User: I have two sequences to work with, both numbered sequentially along the chain rather than by an antibody scheme.
The target, a pyridoxamine 5'-phosphate oxidase family protein from Fundidesulfovibrio: MMAYCPRTEAHMPIPDDMARLILTQGSGVLSTSADDVPHASLMSYAPEPDLTYIHMATPASTRKWANLGRNPRLALLVDDRCETREGTGPTSALTVGGTHVPVLDPQEKRRILDMLVARHPRLADFLSGEGMEVIRLKPSWMLHLSGPDRINFIDLQKK
The starting binder, a nanobody: EVQLQESGGGLVQAGGSLRLSCAASGSLSDYVYLGWYRQAPGKQREVVAVINAVGDGYYVDSVKGRFTISRDNAKNTVYLQMNSLKPEDTAVYYCNVRSADGKGTQEWGKGTLVTVSS

Computed backbone of the complex, before any changes:
Amino acid sequence: MMAYCPRTEAHMPIPDDMARLILTQGSGVLSTSADDVPHASLMSYAPEPDLTYIHMATPASTRKWANLGRNPRLALLVDDRCETREGTGPTSALTVGGTHVPVLDPQEKRRILDMLVARHPRLADFLSGEGMEVIRLKPSWMLHLSGPDRINFIDLQKK
Amino acid sequence: EVQLQESGGGLVQAGGSLRLSCAASGSLSDYVYLGWYRQAPGKQREVVAVINAVGDGYYVDSVKGRFTISRDNAKNTVYLQMNSLKPEDTAVYYCNVRSADGKGTQEWGKGTLVTVSS
Repeated sequence: MMAYCPRTEAHMPIPDDMARLILTQGSGVLSTSADDVPHASLMSYAPEPDLTYIHMATPASTRKWANLGRNPRLALLVDDRCETREGTGPTSALTVGGTHVPVLDPQEKRRILDMLVARHPRLADFLSGEGMEVIRLKPSWMLHLSGPDRINFIDLQKK
Repeated sequence: EVQLQESGGGLVQAGGSLRLSCAASGSLSDYVYLGWYRQAPGKQREVVAVINAVGDGYYVDSVKGRFTISRDNAKNTVYLQMNSLKPEDTAVYYCNVRSADGKGTQEWGKGTLVTVSS
């Protein structure tokens, strides 16, 4: 399956195990907040092949969308719990933190929605709904937990 | 509902600067995205810049580094500082605000004409 999404910008030093988790999973928990009030929701996502952005979509009428207008910081928690079985090893979880970068160009918005439909065909009708907005996460850090005591943190803004 | 009035448009030479203002008839605190759009003759209205509630500005590529959006909540006003103007920036510029509470409500100004001559 990796032949479909070759990396075109190989400058970011995202470890292969973190990249694989993002590229192979399809949903995660999106965290947003405003006025010190956190909000979490289950989101289907589509990453850019080079992981420069991770995309999601939501109606403009949702709490998560209002939160992002007041506070662009967000995080996406992705794990492989549905793939962990039969003693193959501990569940792996990755938190991707960063900021929402508004999508201003209508053509880019259409491209992102098409990416989401391609990855999640069952969402085609939902994503075509009136008032649909795209969320564009620009990662700035990642925290990988691969078992109870294995922790790996990277800061993508630090050199 | 708030009413918006743009000002500051006019004729300017290429390379020049212009500052647009958008005065709101009421508080802007209920709006999370404030923005500037433009429409050139024969073209569709396009976004130029938006600013969120915490003051982060976002720009289309064609104006990055030349235009700066800002807001003054005390004066209920949104600004667009336009530097290094080009003839292709010629358009009617519109102010737009979007509600925080998710109904997709937008309010538009009446527009102000900017003409950039060579």
Where does the binder sit?

Expert: It sits over the target's helical stretch from R63 to R70, the loop just before it (A60, S61, T62), and the nearby loop residues P72, P102 and L104. This site is mostly greasy, with two positive charges, R63 and R70, and a separate negative one, E133. From CDR1, the binder's V32 and Y33 cover the target's W65, G69 and R70. From CDR2, A53 pairs backbone to backbone with the target's G69, V54 meets P72, and Y58 lies against V101 and P102. The binder's V50, with framework residues V47 and V60, touches the target's L104. In CDR3, R98 forms a salt bridge with the target's E133. All of these structures, and every outcome below, come from computation, not from experiment, so real binding remains unknown.

User: True or false: A53S/A100R strengthens binding to the target.

Expert: False; binding is predicted to get much weaker, so the starting design stays the baseline. A53 has its backbone pairing with the target's G69 and touches R70, while A100, in CDR3, only grazes the target's A66 and R70. With both substitutions, the model finds no reliable placement for the binder. Arginine at 100 would bring a positive charge towards the target's R70, which may contribute, but the two changes can't be separated.

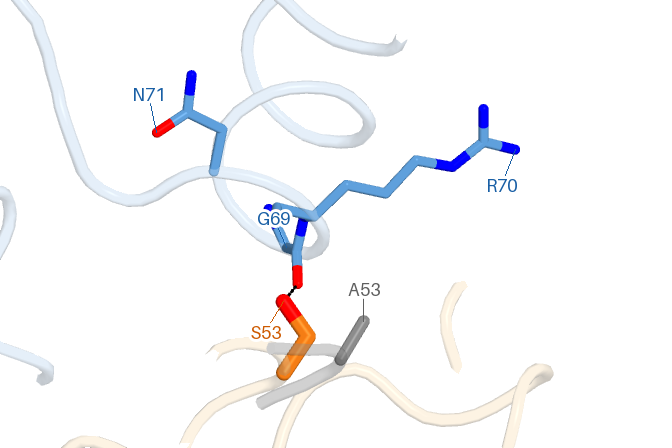
A53S on the binder, with the target's G69, R70 and N71; the old side chain is gray, the new one orange and the target blue. Throughout, dashed lines are the polar contacts of just the one model drawn; a bond that most other predictions lack is treated as absent in the text.

User: State whether D56P is favourable or unfavourable for binding.

Expert: Unfavourable, and strongly so by prediction; the baseline is unchanged. D56 is in CDR2 and makes only marginal contact with the target's P72, so little direct contact is at stake. Even so, the variant has no dependable modelled pose. Proline is rigid, so it may disturb the shape of the CDR2 loop, though the contacts alone don't show this.

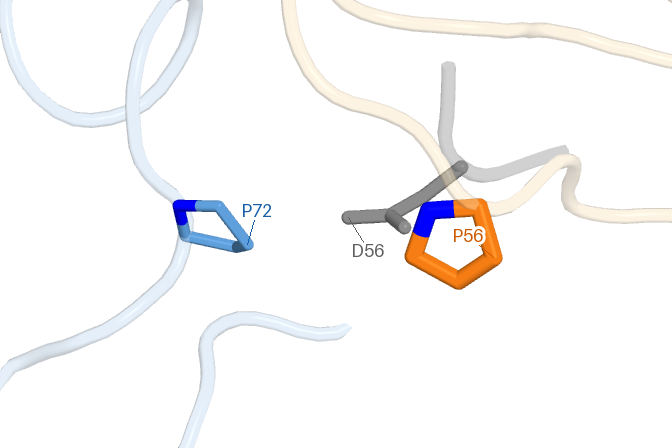
D56P on the binder, beside the target's P72.

User: Might the Y33F/A100D variant be expected to bind the target more poorly?

Expert: No; it is predicted to bind better, and both substitutions join the baseline. F33 still covers the target's W65 and G69 and now reaches L68 too. D100 replaces a nearly idle alanine with salt bridges to the target's R63 and R70. Elsewhere, the binder's S29 gains a backbone hydrogen bond to R70, and N52 comes to rest on G69. Opposite charges at 100 plausibly help, but this variant doesn't show how much each substitution contributes.

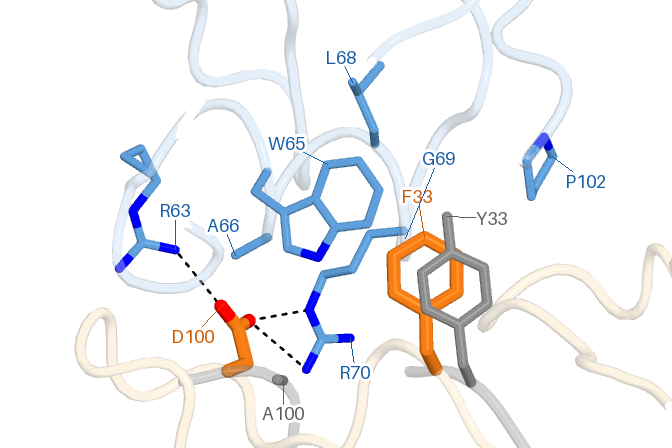
Y33F and A100D on the binder, with the target's R63, W65, A66, L68, G69, R70 and P102.

User: If the binder carried D100W, would its binding to the target get stronger?

Expert: No, it is predicted to weaken instead, so D100 stays. The aspartate's salt bridges with the target's R63 and R70 disappear. W100 lies against A34, A66 and R70 of the target instead, and the binder's N52 loses its contact with G69. The likely reason is that a large aromatic gains surface contact but can't replace a negative charge between two arginines.

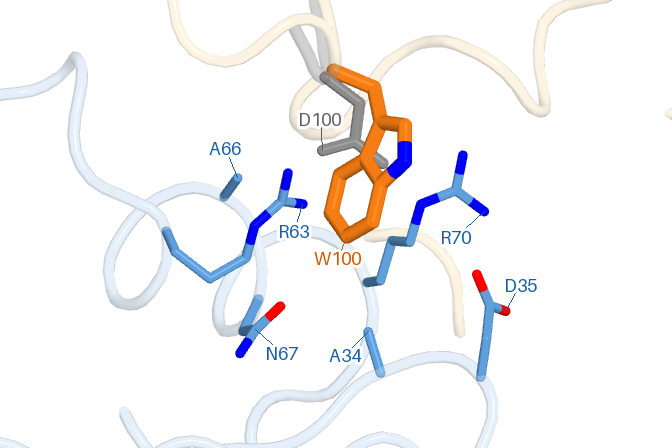
D100W on the binder, with the target's A34, D35, R63, A66, N67 and R70.

User: True or false: A53G strengthens binding to the target.

Expert: True; binding is predicted to improve, and G53 enters the baseline. The backbone pairing with the target's G69 survives, while the alanine's contact with R70 and N52's contact with G69 are both lost. The contact list therefore gets shorter even as the prediction improves. One possible reading is that having no side chain here suits a close backbone-to-backbone approach.

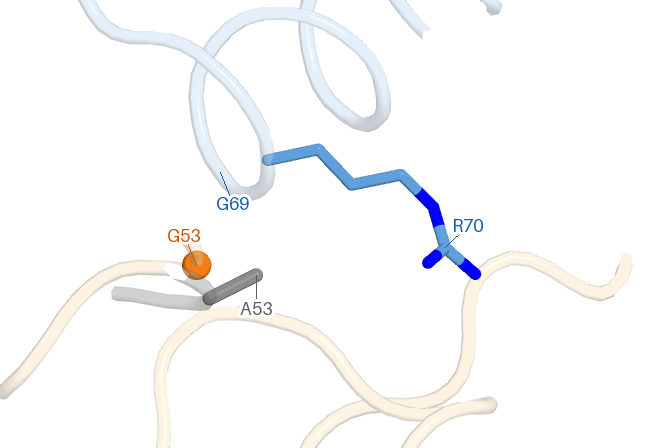
A53G on the binder, with the target's G69 and R70.

User: State whether Y31H/G53E is favourable or unfavourable for binding.

Expert: Unfavourable, by a wide margin in the predictions; the baseline keeps Y31 and G53. Y31, in CDR1, has no lasting contact with the target, whereas G53 pairs through its backbone with the target's G69. The double variant yields no trustworthy pose. Glutamate's bulk at 53 may interfere with that close pairing, but the histidine came along with it, so the blame can't be assigned.

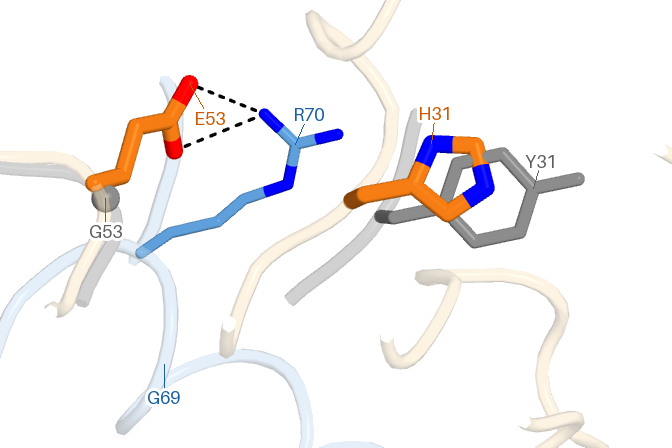
Y31H and G53E on the binder, with the target's G69 and R70.

User: Might the G53L/Y58N variant be expected to bind the target more poorly?

Expert: Yes, much poorer binding is expected, and neither substitution is kept. G53 holds the backbone pairing with the target's G69, and Y58 lies against V101 and P102. Once both are changed, the model can't place the binder with confidence. Leucine adds bulk at 53 and asparagine gives up an aromatic ring at 58; either could matter, and this variant doesn't say which.

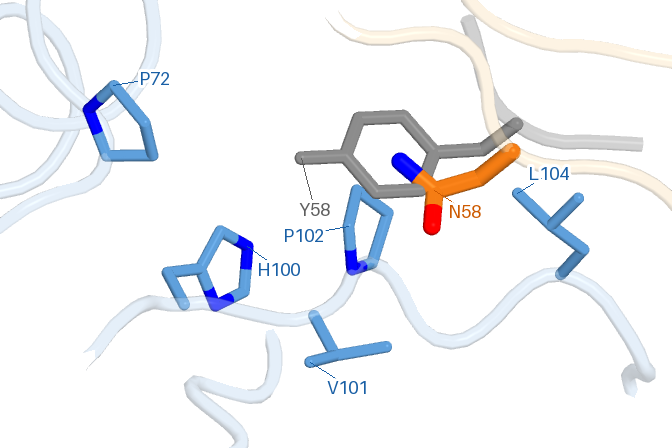
Y58N on the binder, with the target's P72, H100, V101, P102 and L104.

User: If the binder carried Y58T/G104I, would its binding to the target get stronger?

Expert: No, the prediction is that it would weaken, so Y58 and G104 remain. T58 touches the target's P102 and L104 but no longer V101. In CDR3, G104 merely skims A60 and S61, while I104 makes firmer contact with A60. The binder's V50 also picks up P102. These gains don't rescue the variant, perhaps because threonine offers less surface than tyrosine, though the effect of I104 is mixed in.

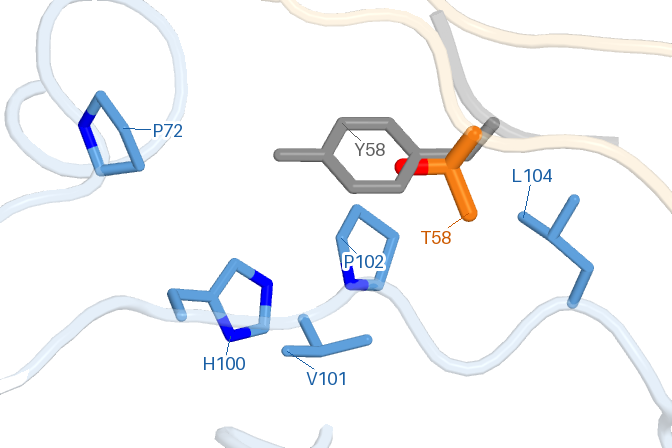
Y58T on the binder, with the target's P72, H100, V101, P102 and L104.

User: True or false: V50L strengthens binding to the target.

Expert: True; binding is predicted to improve, and L50 is carried forward. V50, in CDR2, rests on the target's L104, and L50 does the same. The only listed change is a loss: Y58 no longer touches V101. The contacts don't really account for the gain, but a larger greasy side chain against a leucine is a reasonable guess.

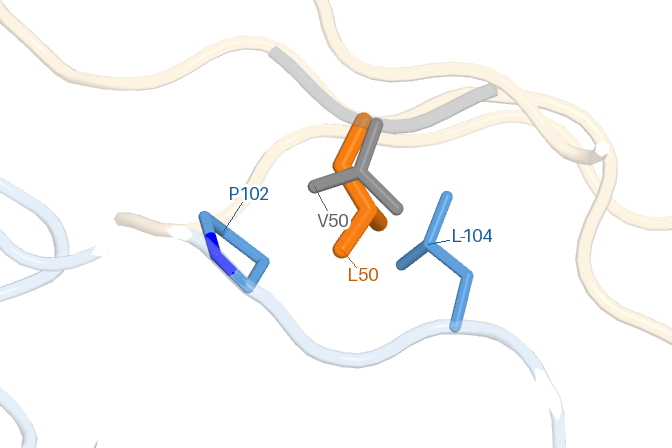
V50L on the binder, with the target's P102 and L104.

User: State whether F33Q is favourable or unfavourable for binding.

Expert: Neither; it looks neutral in the predictions, and the baseline keeps F33. The phenylalanine covers the target's W65, L68 and G69, whereas Q33 hardly meets W65. The binder's D100 and D101 also lose backbone hydrogen bonds to R63, and V32 leaves G69. Against that, V32 gains A66, Y58 regains V101 and R98 reaches A60. These new contacts may offset the losses.

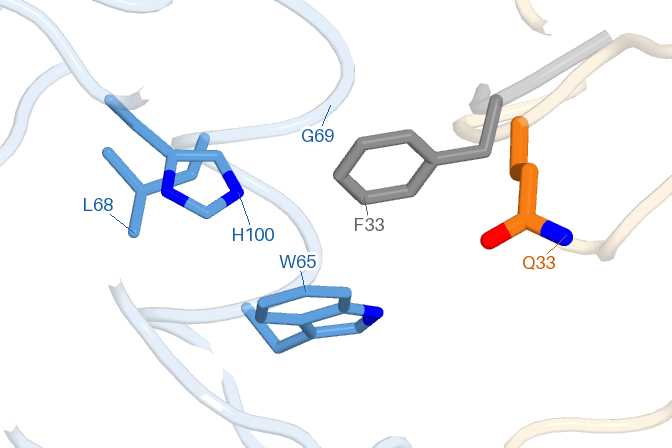
F33Q on the binder, with the target's W65, L68, G69 and H100.

User: Might the F33Y variant be expected to bind the target more poorly?

Expert: Yes, far poorer binding is expected, so F33 stays. Y33 keeps W65 and G69 but loses the target's L68. The backbone hydrogen bonds from the binder's S29 to R70 and from D100 to R63 also go, as does D100's salt bridge with R63. Tyrosine differs from phenylalanine only by a hydroxyl, which seems to sit badly here. Since glutamine is also polar and came out neutral, polarity alone can't be the explanation.

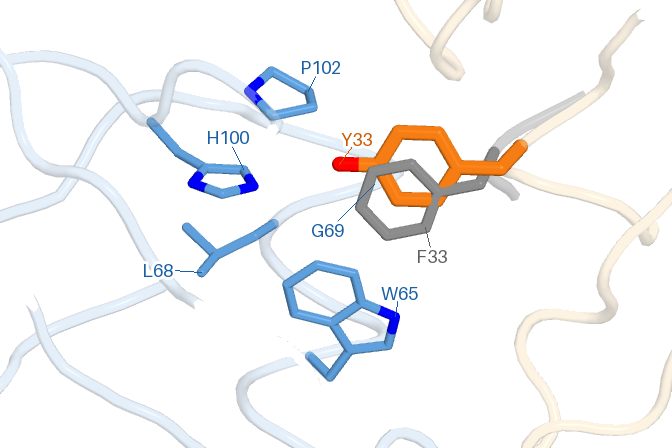
F33Y on the binder, with the target's W65, L68, G69, H100 and P102.

User: If the binder carried G102P, would its binding to the target get stronger?

Expert: No, it would become much weaker, according to the predictions, and G102 is retained. This CDR3 glycine pairs backbone to backbone with the target's T62. P102 makes a backbone hydrogen bond to S61 instead, while the binder's D100 loses both its links to R63 and F33 loses L68. Proline's stiffness probably doesn't suit this stretch of CDR3.

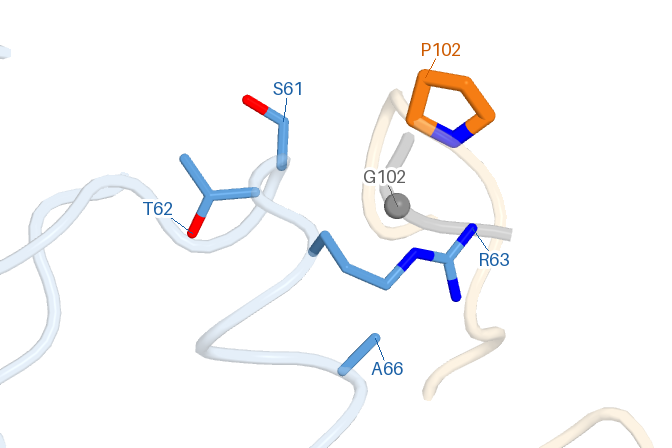
G102P on the binder, with the target's S61, T62, R63 and A66.

User: True or false: G102R strengthens binding to the target.

Expert: False; binding is predicted to get weaker, and the glycine stays. The pairing with the target's T62 is lost, and R102 ends up near R63, a residue of the same charge. D100 loses its backbone hydrogen bond and salt bridge to R63, and D101 its backbone hydrogen bond there. F33 does gain P102 of the target. Repulsion between the two arginines is a likely contributor.

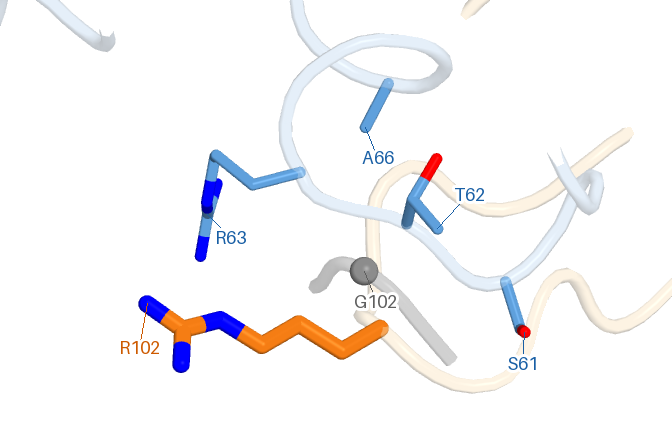
G102R on the binder, with the target's S61, T62, R63 and A66.

User: State whether N52H is favourable or unfavourable for binding.

Expert: Unfavourable, with a large predicted loss; N52 is kept. This CDR2 asparagine makes only slight contact with the target's G69 and P72, yet the histidine variant has no reliable modelled position. The contacts don't explain so large an effect. Histidine's bulkier ring may simply fit poorly there.

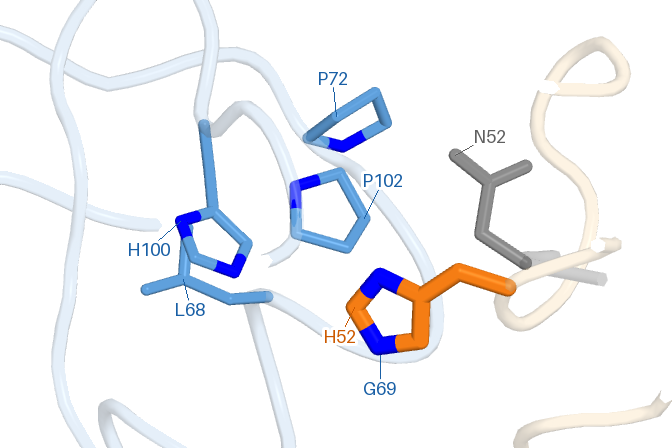
N52H on the binder, with the target's L68, G69, P72, H100 and P102.

User: Might the D100S variant be expected to bind the target more poorly?

Expert: No; predicted binding is similar, so the baseline keeps D100. The aspartate has a backbone hydrogen bond to the target's R63 and salt bridges with R63 and R70. S100 keeps that backbone bond and makes a hydrogen bond to R70, but has no charge to offer. A small polar side chain that still engages both arginines may be enough here.

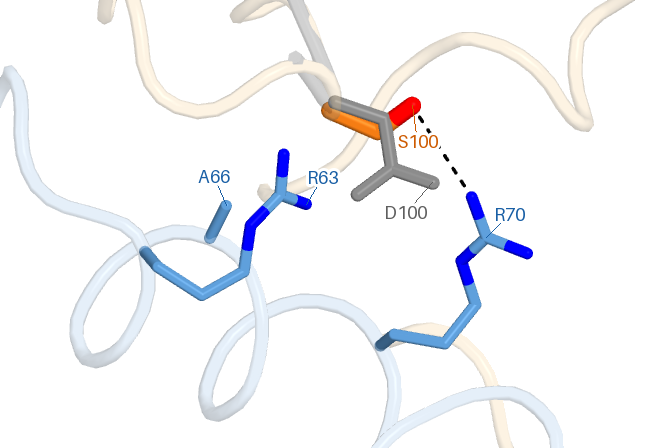
D100S on the binder, with the target's R63, A66 and R70.

User: If the binder carried D100N, would its binding to the target get stronger?

Expert: No, it is predicted to weaken, and D100 stays. N100 merely rests against the target's R70; the backbone hydrogen bond to R63 and both salt bridges are gone. Asparagine is close to aspartate in size but uncharged, and unlike serine it shows no hydrogen bond to either arginine. That difference may be why the two uncharged replacements diverge.

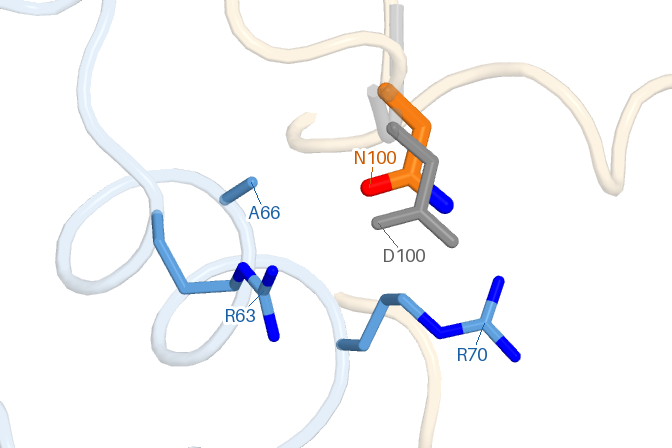
D100N on the binder, with the target's R63, A66 and R70.

User: Which design stands as the best, then?

Expert: The one carrying Y33F, V50L, A53G and A100D, which is predicted to bind far better than the start.
The best design: EVQLQESGGGLVQAGGSLRLSCAASGSLSDYVFLGWYRQAPGKQREVVALINGVGDGYYVDSVKGRFTISRDNAKNTVYLQMNSLKPEDTAVYYCNVRSDDGKGTQEWGKGTLVTVSS

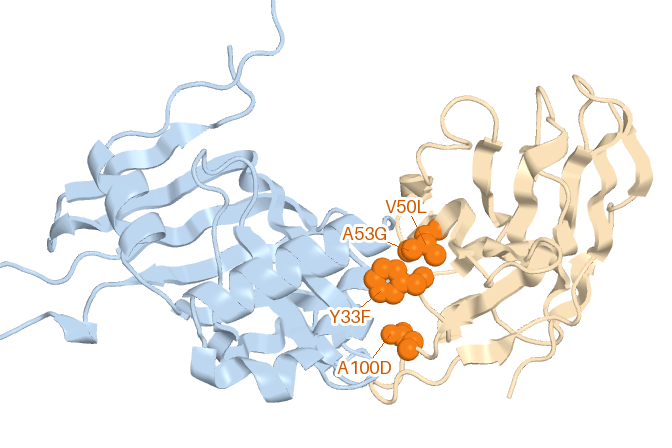
The whole complex, with the target pale blue, the binder pale orange and the side chains that differ from the start as orange spheres.

User: So what does this target want from a binder?

Expert: The predictions favor a greasy surface, close backbone contact and a well-placed partner for the arginines.

At 33, phenylalanine suits the target's W65, L68 and G69. Glutamine is tolerated, but tyrosine is best avoided. At 50, leucine against L104 is preferred to valine, with V47 and V60 supporting it on the same residue. Tyrosine at 58 covers P102 and L104; asparagine and threonine did worse there, though always alongside another substitution.

Glycine is favored at 53 and 102, where the backbone pairs with the target's G69 and T62. At 53, alanine is weaker, and serine, glutamate and leucine appeared only in poor double variants, so the warning against bulk there is tentative. At 102, both proline and arginine are unfavourable.

At 100, the target's R63 and R70 favor aspartate, with serine a near equal; tryptophan and asparagine fall short, and arginine failed in company with A53S. R98 pairs with the target's E133 throughout the baselines, but no variant tests it. Finally, leave N52 and D56 alone: their contacts are slight, yet histidine at 52 and proline at 56 are both predicted to be very costly.